Researcher: How does a nanobody grip a surface that offers mostly small side chains and loop backbone in one area, and a mix of charges in another? That is the problem posed by this site on a PadR family transcriptional regulator from Corynebacterium.

The target is: MGKRPPFDDGSVPDVALAILLSLGEPRHGYSIMQYLQENTEGALTLGPASAYTTLKKLNEAGFIEEVESDSRRRLYRITESGAVVAERNVTKRRQFIAWAEQLLQEVQQ

The starting nanobody is: QVQLQESGGGLVQAGGSLRLSCAASGTILSIVVTGWYRQAPGKERELVAGIARDGDTVYADSVKGRFTISRDNAKNTVYLQMNSLKPEDTAVYYCAVEVKTPTPFGFVKVYWGQGTQVTVSS

This is the structural model for those sequences.
Amino acid sequence: MGKRPPFDDGSVPDVALAILLSLGEPRHGYSIMQYLQENTEGALTLGPASAYTTLKKLNEAGFIEEVESDSRRRLYRITESGAVVAERNVTKRRQFIAWAEQLLQEVQQ
Amino acid sequence: QVQLQESGGGLVQAGGSLRLSCAASGTILSIVVTGWYRQAPGKERELVAGIARDGDTVYADSVKGRFTISRDNAKNTVYLQMNSLKPEDTAVYYCAVEVKTPTPFGFVKVYWGQGTQVTVSS
């Protein structure tokens, strides 16, 4: 019995999903943090410890990979499996919201 | 309210060791992400080591193999063991925690300690 890979049930938490979604193009870790802060108008602020520990887990799961770069900073790119898992996680959330909104109308009556 | 108290800094000869401690109150360290950071004069604050909720760790390349981050959940304290210290490690060292706030996008608030000076002489 080997060690369990991160995110082995196909579900990723919001921070991990946000990082995956930030990688429409390859980015350095600092650029990921800046992109998320700017793209959400500050609603998602991610500190370096959280960003790099999450990047490590995403890499271990095979959802991102390091890309060679001329700089000393590591450049990350989303993998094909990372893109699939991101899409599935967005879809799951969309489906939950649609279901929840129908029930919320009943609570509000 | 979250409070962080660093200790263990000081003056040490090159090749020596120090252990920094960060005692936390107002949060439980096993449910947050914690990091040690450092800032040398004229430089930006940089992450030195981080520890995730599950205990997974990351290190800056400049300290790998020399520094070890650890957490004692019973004492609600995070440590940084610094071995084989070099003059380049001279900086103010800060402990910080990242706490999720209850916002629609999961905003993270970062709480910082006051810092502790580490000075490594040649």
């Amino acid at each position: 019995m080997g060690k369990r890979p991160p995110f082995d049930d196909g579900s990723v938490p919001d921070v991990a999903l946000a990082i995956l979604l930030s990688l429409g193009e390859p980015r350095h870790g600092y650029s990921i943090m800046q992109y998320l802060q700017e793209n959400t108008e500050g609603a998602l602020t991610l500190g370096p410890a959280s960003a790099y520990t999450t990047l490590k887990k995403l890499n271990e799961a095979g959802f991102i990979e390091e890309v060679e770069s001329d700089s000393r900073r590591r450049l990350y790119r989303i993998t094909e499996s990372g893109a699939v898992v991101a899409e599935r996680n967005v879809t799951k959330r969309r489906q939950f919201i649609a279901w929840a909104e129908q029930l919320l109308q009943e609570v509000q009556q | 309210q979250v409070q962080l108290q660093e200790s263990g800094g000081g003056l040490v000869q090159a090749g020596g060791s120090l252990r920094l401690s960060c005692a936390a109150s107002g949060t439980i360290l096993s449910i947050v992400v914690t990091g040690w950071y450092r800032q040398a004069p004229g430089k930006e604050r940089e992450l030195v080591a981080g520890i995730a909720r599950d205990g997974d760790t990351v290190y800056a390349d400049s300290v790998k193999g020399r520094f070890t981050i650890s957490r004692d959940n019973a004492k609600n304290t995070v440590y940084l063991q610094m071995n084989s210290l070099k003059p380049e490690d001279t900086a103010v060292y800060y402990c910080a925690v990242e706490v999720k706030t209850p916002t629609p996008f999961g905003f993270v608030k970062v709480y910082w300690g006051q810092g502790t000076q580490v000075t490594v002489s040649s």

Modeller: All the structures and binding effects here are computed predictions, not laboratory measurements. Numbering runs sequentially along each chain, without an antibody scheme. Initially, the binder's CDR2 lies against the target helix bearing T53, K56 and K57. Binder V33, Y37, L47 and E98 surround target P48, A49 and S50, while CDR3 reaches the target loop at A43 and T45.

Researcher: With that as the reference, what do F107I and V108I do in CDR3?

Modeller: The mutant comes out ahead in the prediction and becomes the reference. F107 lay against target T45, whereas I107 meets A43. V108 only grazed T45, but the longer I108 packs against both T45 and L46. The pair probably fits the loop better, though neither mutation can take sole credit.

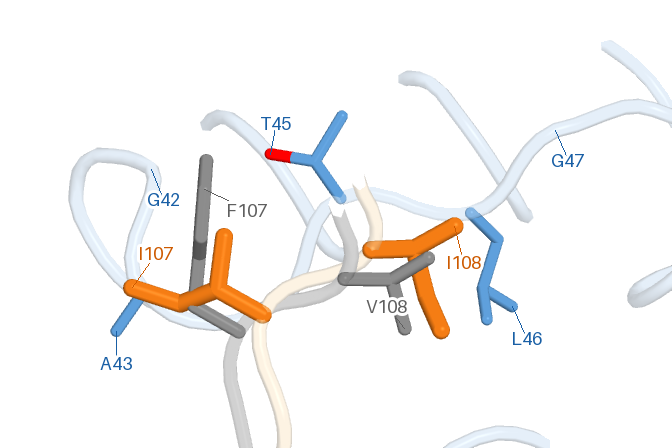
F107I and V108I by target A43, T45 and L46, with old side chains gray, new ones orange and target residues blue. Here and below, any dashes link polar atoms that lie close in one sampled model; some don't hold up in repeat predictions, and the text doesn't count them.

Researcher: What about V33L with D54G?

Modeller: Predicted affinity decreases sharply. In the reference, V33 in CDR1 rests on target A49 and S50, and D54 in CDR2 forms a salt bridge with target K57. The mutant cannot be placed reliably. Leucine may crowd the helix, and glycine removes a complementary charge.

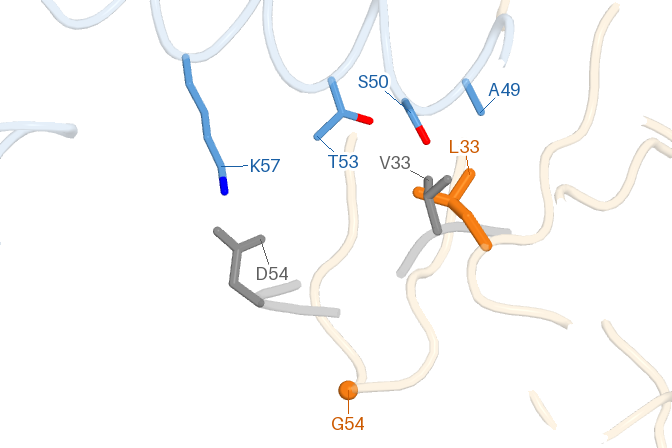
V33L and D54G with target A49, S50, T53 and K57.

Researcher: And T34V with I108T?

Modeller: Predicted binding is essentially unchanged, so the reference stays. T34 in CDR1 has no steady contact, and valine merely brushes target A49. T108 exchanges packing on target T45 and L46 for hydrogen bonding to the T45 backbone, plausibly an even trade.

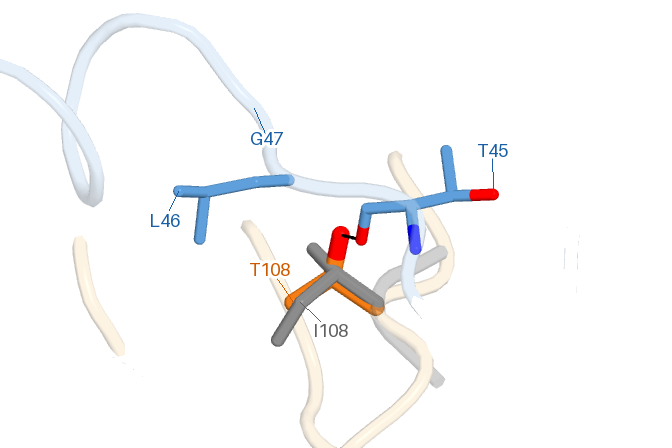
I108T beside target T45, L46 and G47.

Researcher: Suppose I108T is paired with T103S instead?

Modeller: The prediction is again about level, and neither mutation is kept. Position 103 in CDR3 makes no lasting contact as threonine or serine, while T108 again bonds to the backbone of target T45. This loop seems to accept either a hydrophobic or a small polar partner.

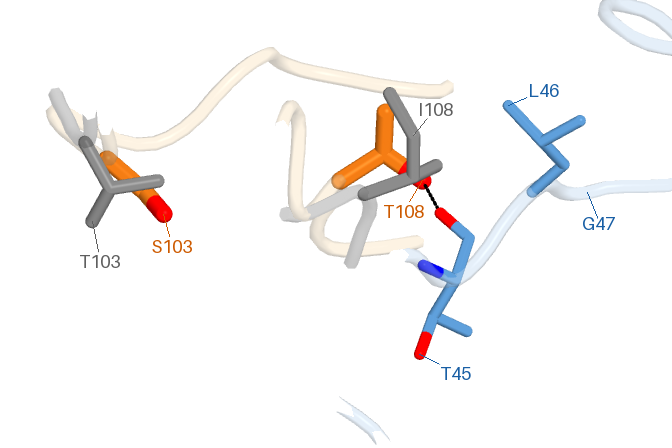
I108T and T103S, shown with target T45, L46 and G47.

Researcher: How do V33L, D56G, E98S and F105P fare together?

Modeller: They underperform badly in silico, with no dependable binding arrangement. Besides enlarging residue 33, they remove binder D56's salt bridge to target K56 and replace the F105 ring lying on target A43 and L44. Binder E98, in CDR3, hydrogen bonds to the backbone of target G47, A49 and S50. A carboxylate suits the exposed amides where a helix begins, and serine is probably too short to substitute. The individual costs cannot be separated.

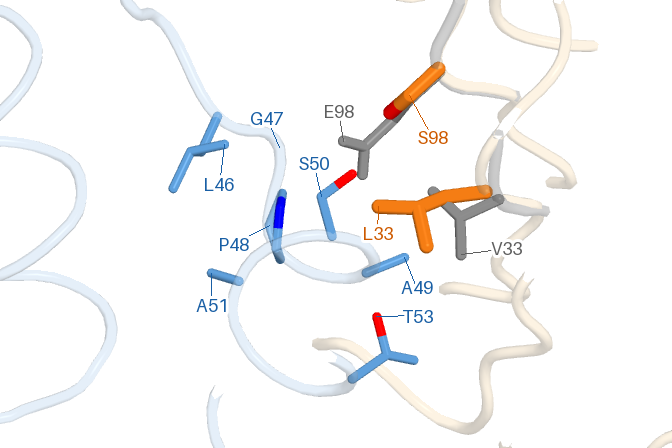
E98S and V33L overlaid on the reference pose, near target G47, A49, S50 and T53.

Researcher: What happens with G50E and I107V?

Modeller: This mutant falls far behind in the prediction and has no trustworthy pose. Binder G50, in CDR2, just grazes target T53, so there may be no room for glutamate. Valine also shortens the side chain that meets target A43.

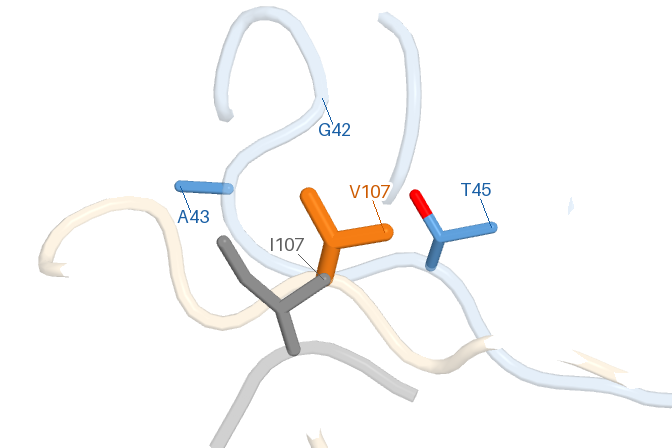
I107V overlaid on the reference pose, beside target G42, A43 and T45.

Researcher: And the hydrophobic pair G50L and I108L?

Modeller: It is predicted to impair binding severely, leaving the new contacts uncertain. L108 changes the branching of a side chain that fitted target T45 and L46. Since threonine is tolerated there, I suspect the added bulk at binder position 50 more.

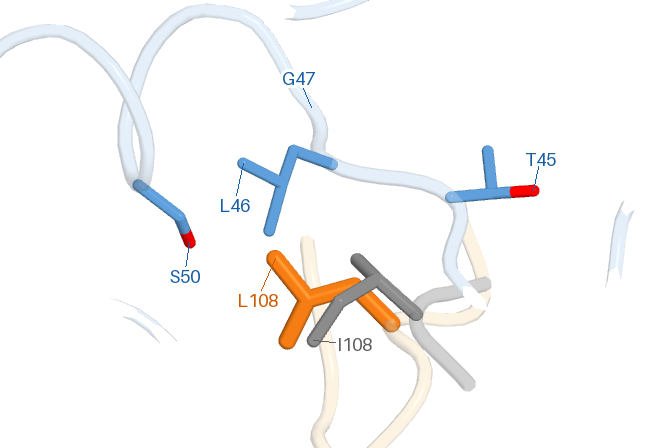
I108L with target T45, L46, G47 and S50.

Researcher: What of V33I, D54G, F105Y and I108D?

Modeller: Predicted affinity decreases steeply, and no convincing complex emerges. The mutations add bulk against target A49 and S50, remove the salt bridge to K57, add a hydroxyl to the ring on A43 and L44, and put a charge where isoleucine met T45 and L46. Any of these could contribute.

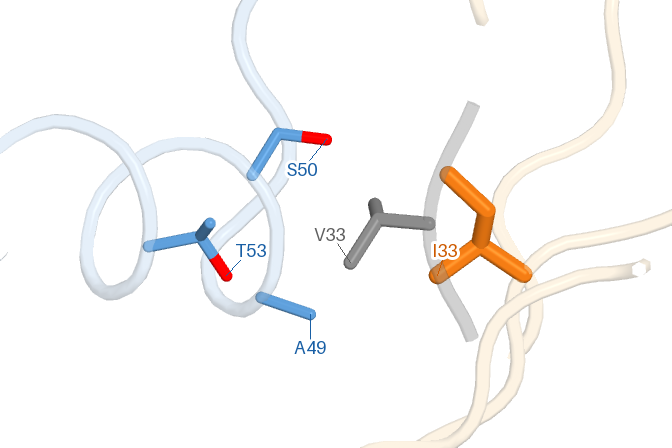
V33I next to target A49, S50 and T53.

Researcher: How about G50D with D56G?

Modeller: The mutant greatly underperforms in silico, and its placement is unresolved. Glycine gives up D56's packing on target K56 and K57 and its salt bridge to K56. Aspartate at binder position 50 may bury a charge near target T53.

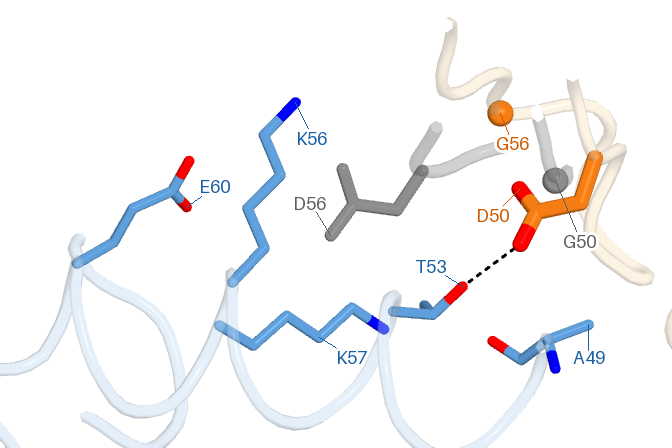
D56G and G50D with target A49, T53, K56, K57 and E60.

Researcher: What do D56Y and T57D do?

Modeller: They are predicted to improve binding, and both enter the reference. Binder D56 paired with target K56 but sat near the like-charged E60. Y56 packs along target K56, K57 and E60 and hydrogen bonds to E60. Binder D57 keeps the backbone hydrogen bond to K56 and takes over the salt bridge. Moving the acid may relieve repulsion while letting a ring cover the lysines' hydrocarbon stems.

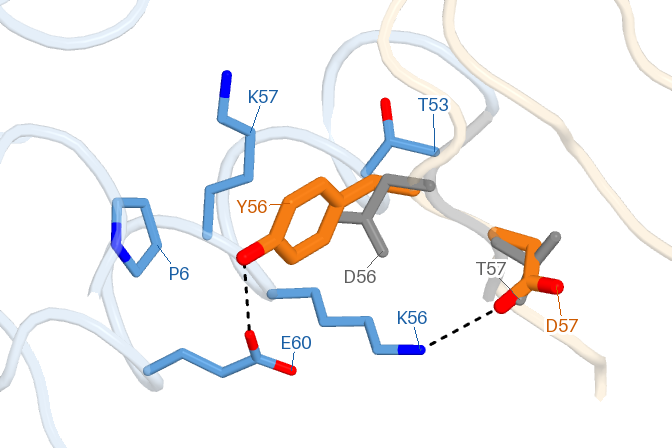
D56Y and T57D facing target K56, K57 and E60.

Researcher: And Y56D with T103S, on that background?

Modeller: That comes out behind in the prediction and is dropped. D56 forms salt bridges with target K3, K56 and K57, but packs less broadly and again approaches E60. S103 only skims target A43. As T103S was part of a neutral mutant earlier, losing the ring is the likelier cause, despite the added salt bridges.

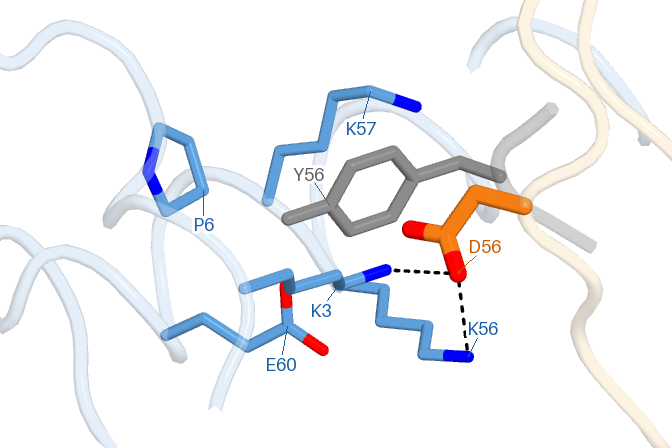
Y56D among target K3, K56, K57 and E60.

Researcher: What follows from T34H and G50P?

Modeller: Predicted affinity decreases greatly. H34 loses a faint contact with target A49. P50 presses on target A49 and T53, which glycine hardly reached, while binder Y37 loses its packing on P48 and its hydrogen bond to A49. Proline may wedge the surfaces apart or distort the binder's strand.

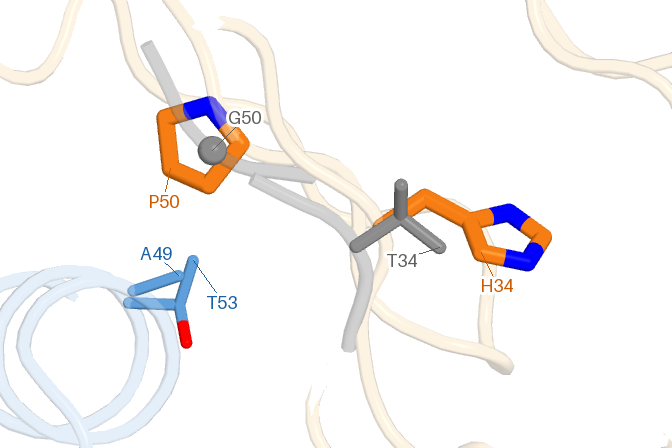
G50P and T34H with target A49 and T53.

Researcher: What about G35D, G50P, D57N and E98L?

Modeller: Together they land far behind in the prediction, without a credible pose. Binder G35 and G50, both close to target A49, acquire side chains. Asparagine cannot keep the salt bridge to target K56, and leucine cannot reproduce E98's side-chain hydrogen bonds. No single cause is isolated.

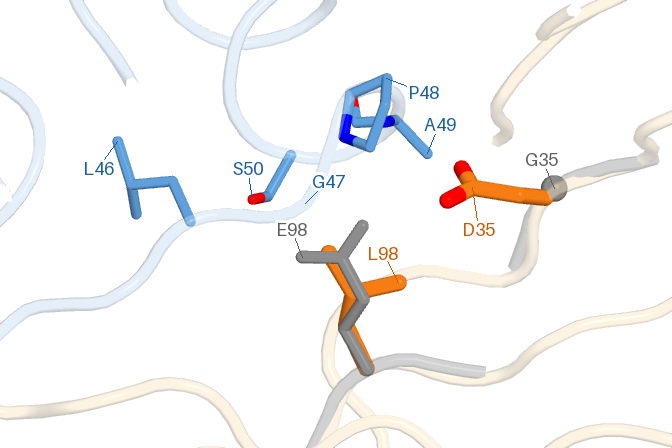
E98L and G35D overlaid on the reference pose, by target G47, P48, A49 and S50.

Researcher: And T34L with A52T?

Modeller: The mutant underperforms in silico, so the reference holds. L34 loses the light touch on target A49. Binder residue 52, in CDR2, rests on target T53 either way, but neighbouring D54 stops packing against target K57. The branched threonine may nudge CDR2, though the contacts explain little.

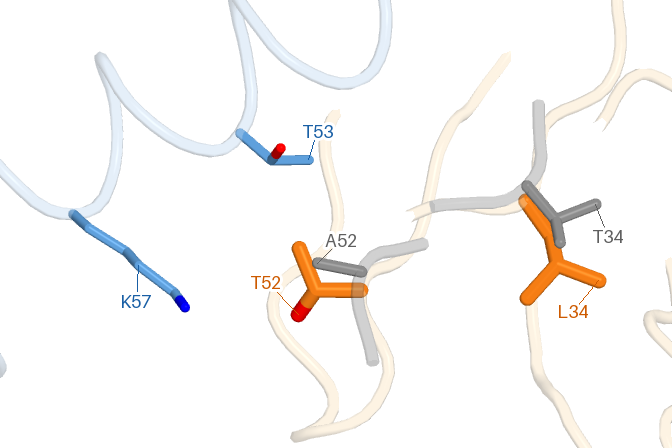
A52T and T34L with target T53 and K57.

Researcher: How does V33A with I107Q compare?

Modeller: Predicted affinity increases, and this becomes the reference. A33 retains valine's contacts with target A49 and S50 using less bulk. Q107 still meets target A43 and adds packing on G42 and a hydrogen bond to its backbone. Binder I108 gains a backbone hydrogen bond to target T45, although Y37 and E98 lose theirs to target A49 and G47, respectively. A better hold on the loop may outweigh those losses.

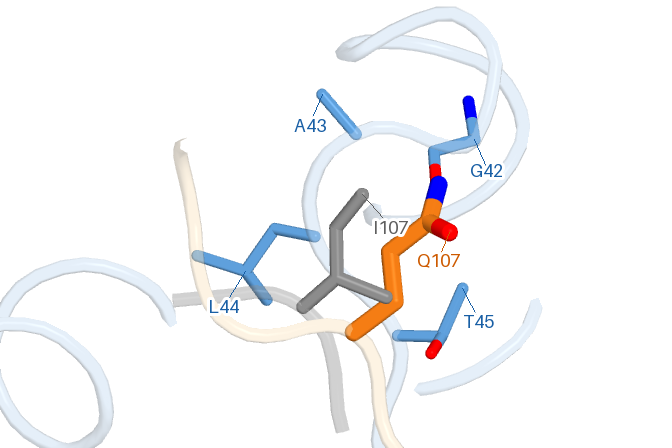
I107Q along target G42, A43, L44 and T45.

Researcher: What about Y56W, D57T, T101R and F105L?

Modeller: This mutant outperforms the reference in silico, and its mutations are kept. W56 loses tyrosine's hydrogen bond to target E60 and its contact with T53, but still covers K56, K57 and E60 and now reaches P6. Binder T57 gives up the salt bridge to K56 while retaining the backbone bond. In CDR3, L105 touches target L44 as well as A43, and G106 pairs backbone to backbone with target T45. Residue 101 has no steady contact before or after. Packing and backbone pairing plausibly repay the lost polar contacts.

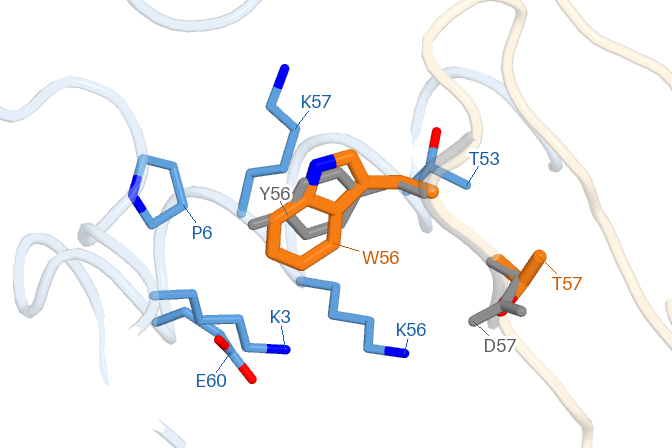
Y56W and D57T with target P6, K56, K57 and E60.

Researcher: Which design is best overall?

Modeller: That one, which comes out far ahead of the start in the prediction and has a confidently modelled interface. It carries V33A, D56W, T101R, F105L, F107Q and V108I.

Its sequence is: QVQLQESGGGLVQAGGSLRLSCAASGTILSIVATGWYRQAPGKERELVAGIARDGWTVYADSVKGRFTISRDNAKNTVYLQMNSLKPEDTAVYYCAVEVKRPTPLGQIKVYWGQGTQVTVSS

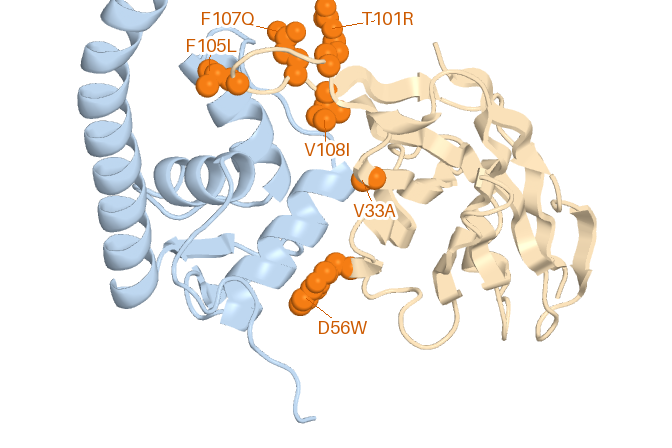
The whole final complex, with the target pale blue, the binder pale orange and side chains that differ from the start as orange spheres.

Researcher: So what does this target want from a binder?

Modeller: Against the target's charged helix, the predictions favor an aromatic at binder position 56, with D54 retained opposite target K57 and V58 against Y52, T53 and K56. An acid at binder position 57 appears optional. Around target A49, S50 and T53, they favor small binder residues, A33, G50 and A52, with E98 supplying hydrogen bonds. Framework Y37 and L47 cover target P48, and D61 pairs with target R74. Along the target loop from G42 to L46, they favor aliphatic packing from L105 and I108, plus hydrogen bonds to its backbone from G106 and Q107.

The predictions argue most consistently against replacing binder G50, and also against enlarging residue 33, stripping the acid from 54 or 98, or trading the ring at 56 for an acid near target E60. Because the mutations come in groups, each of these preferences remains an inference.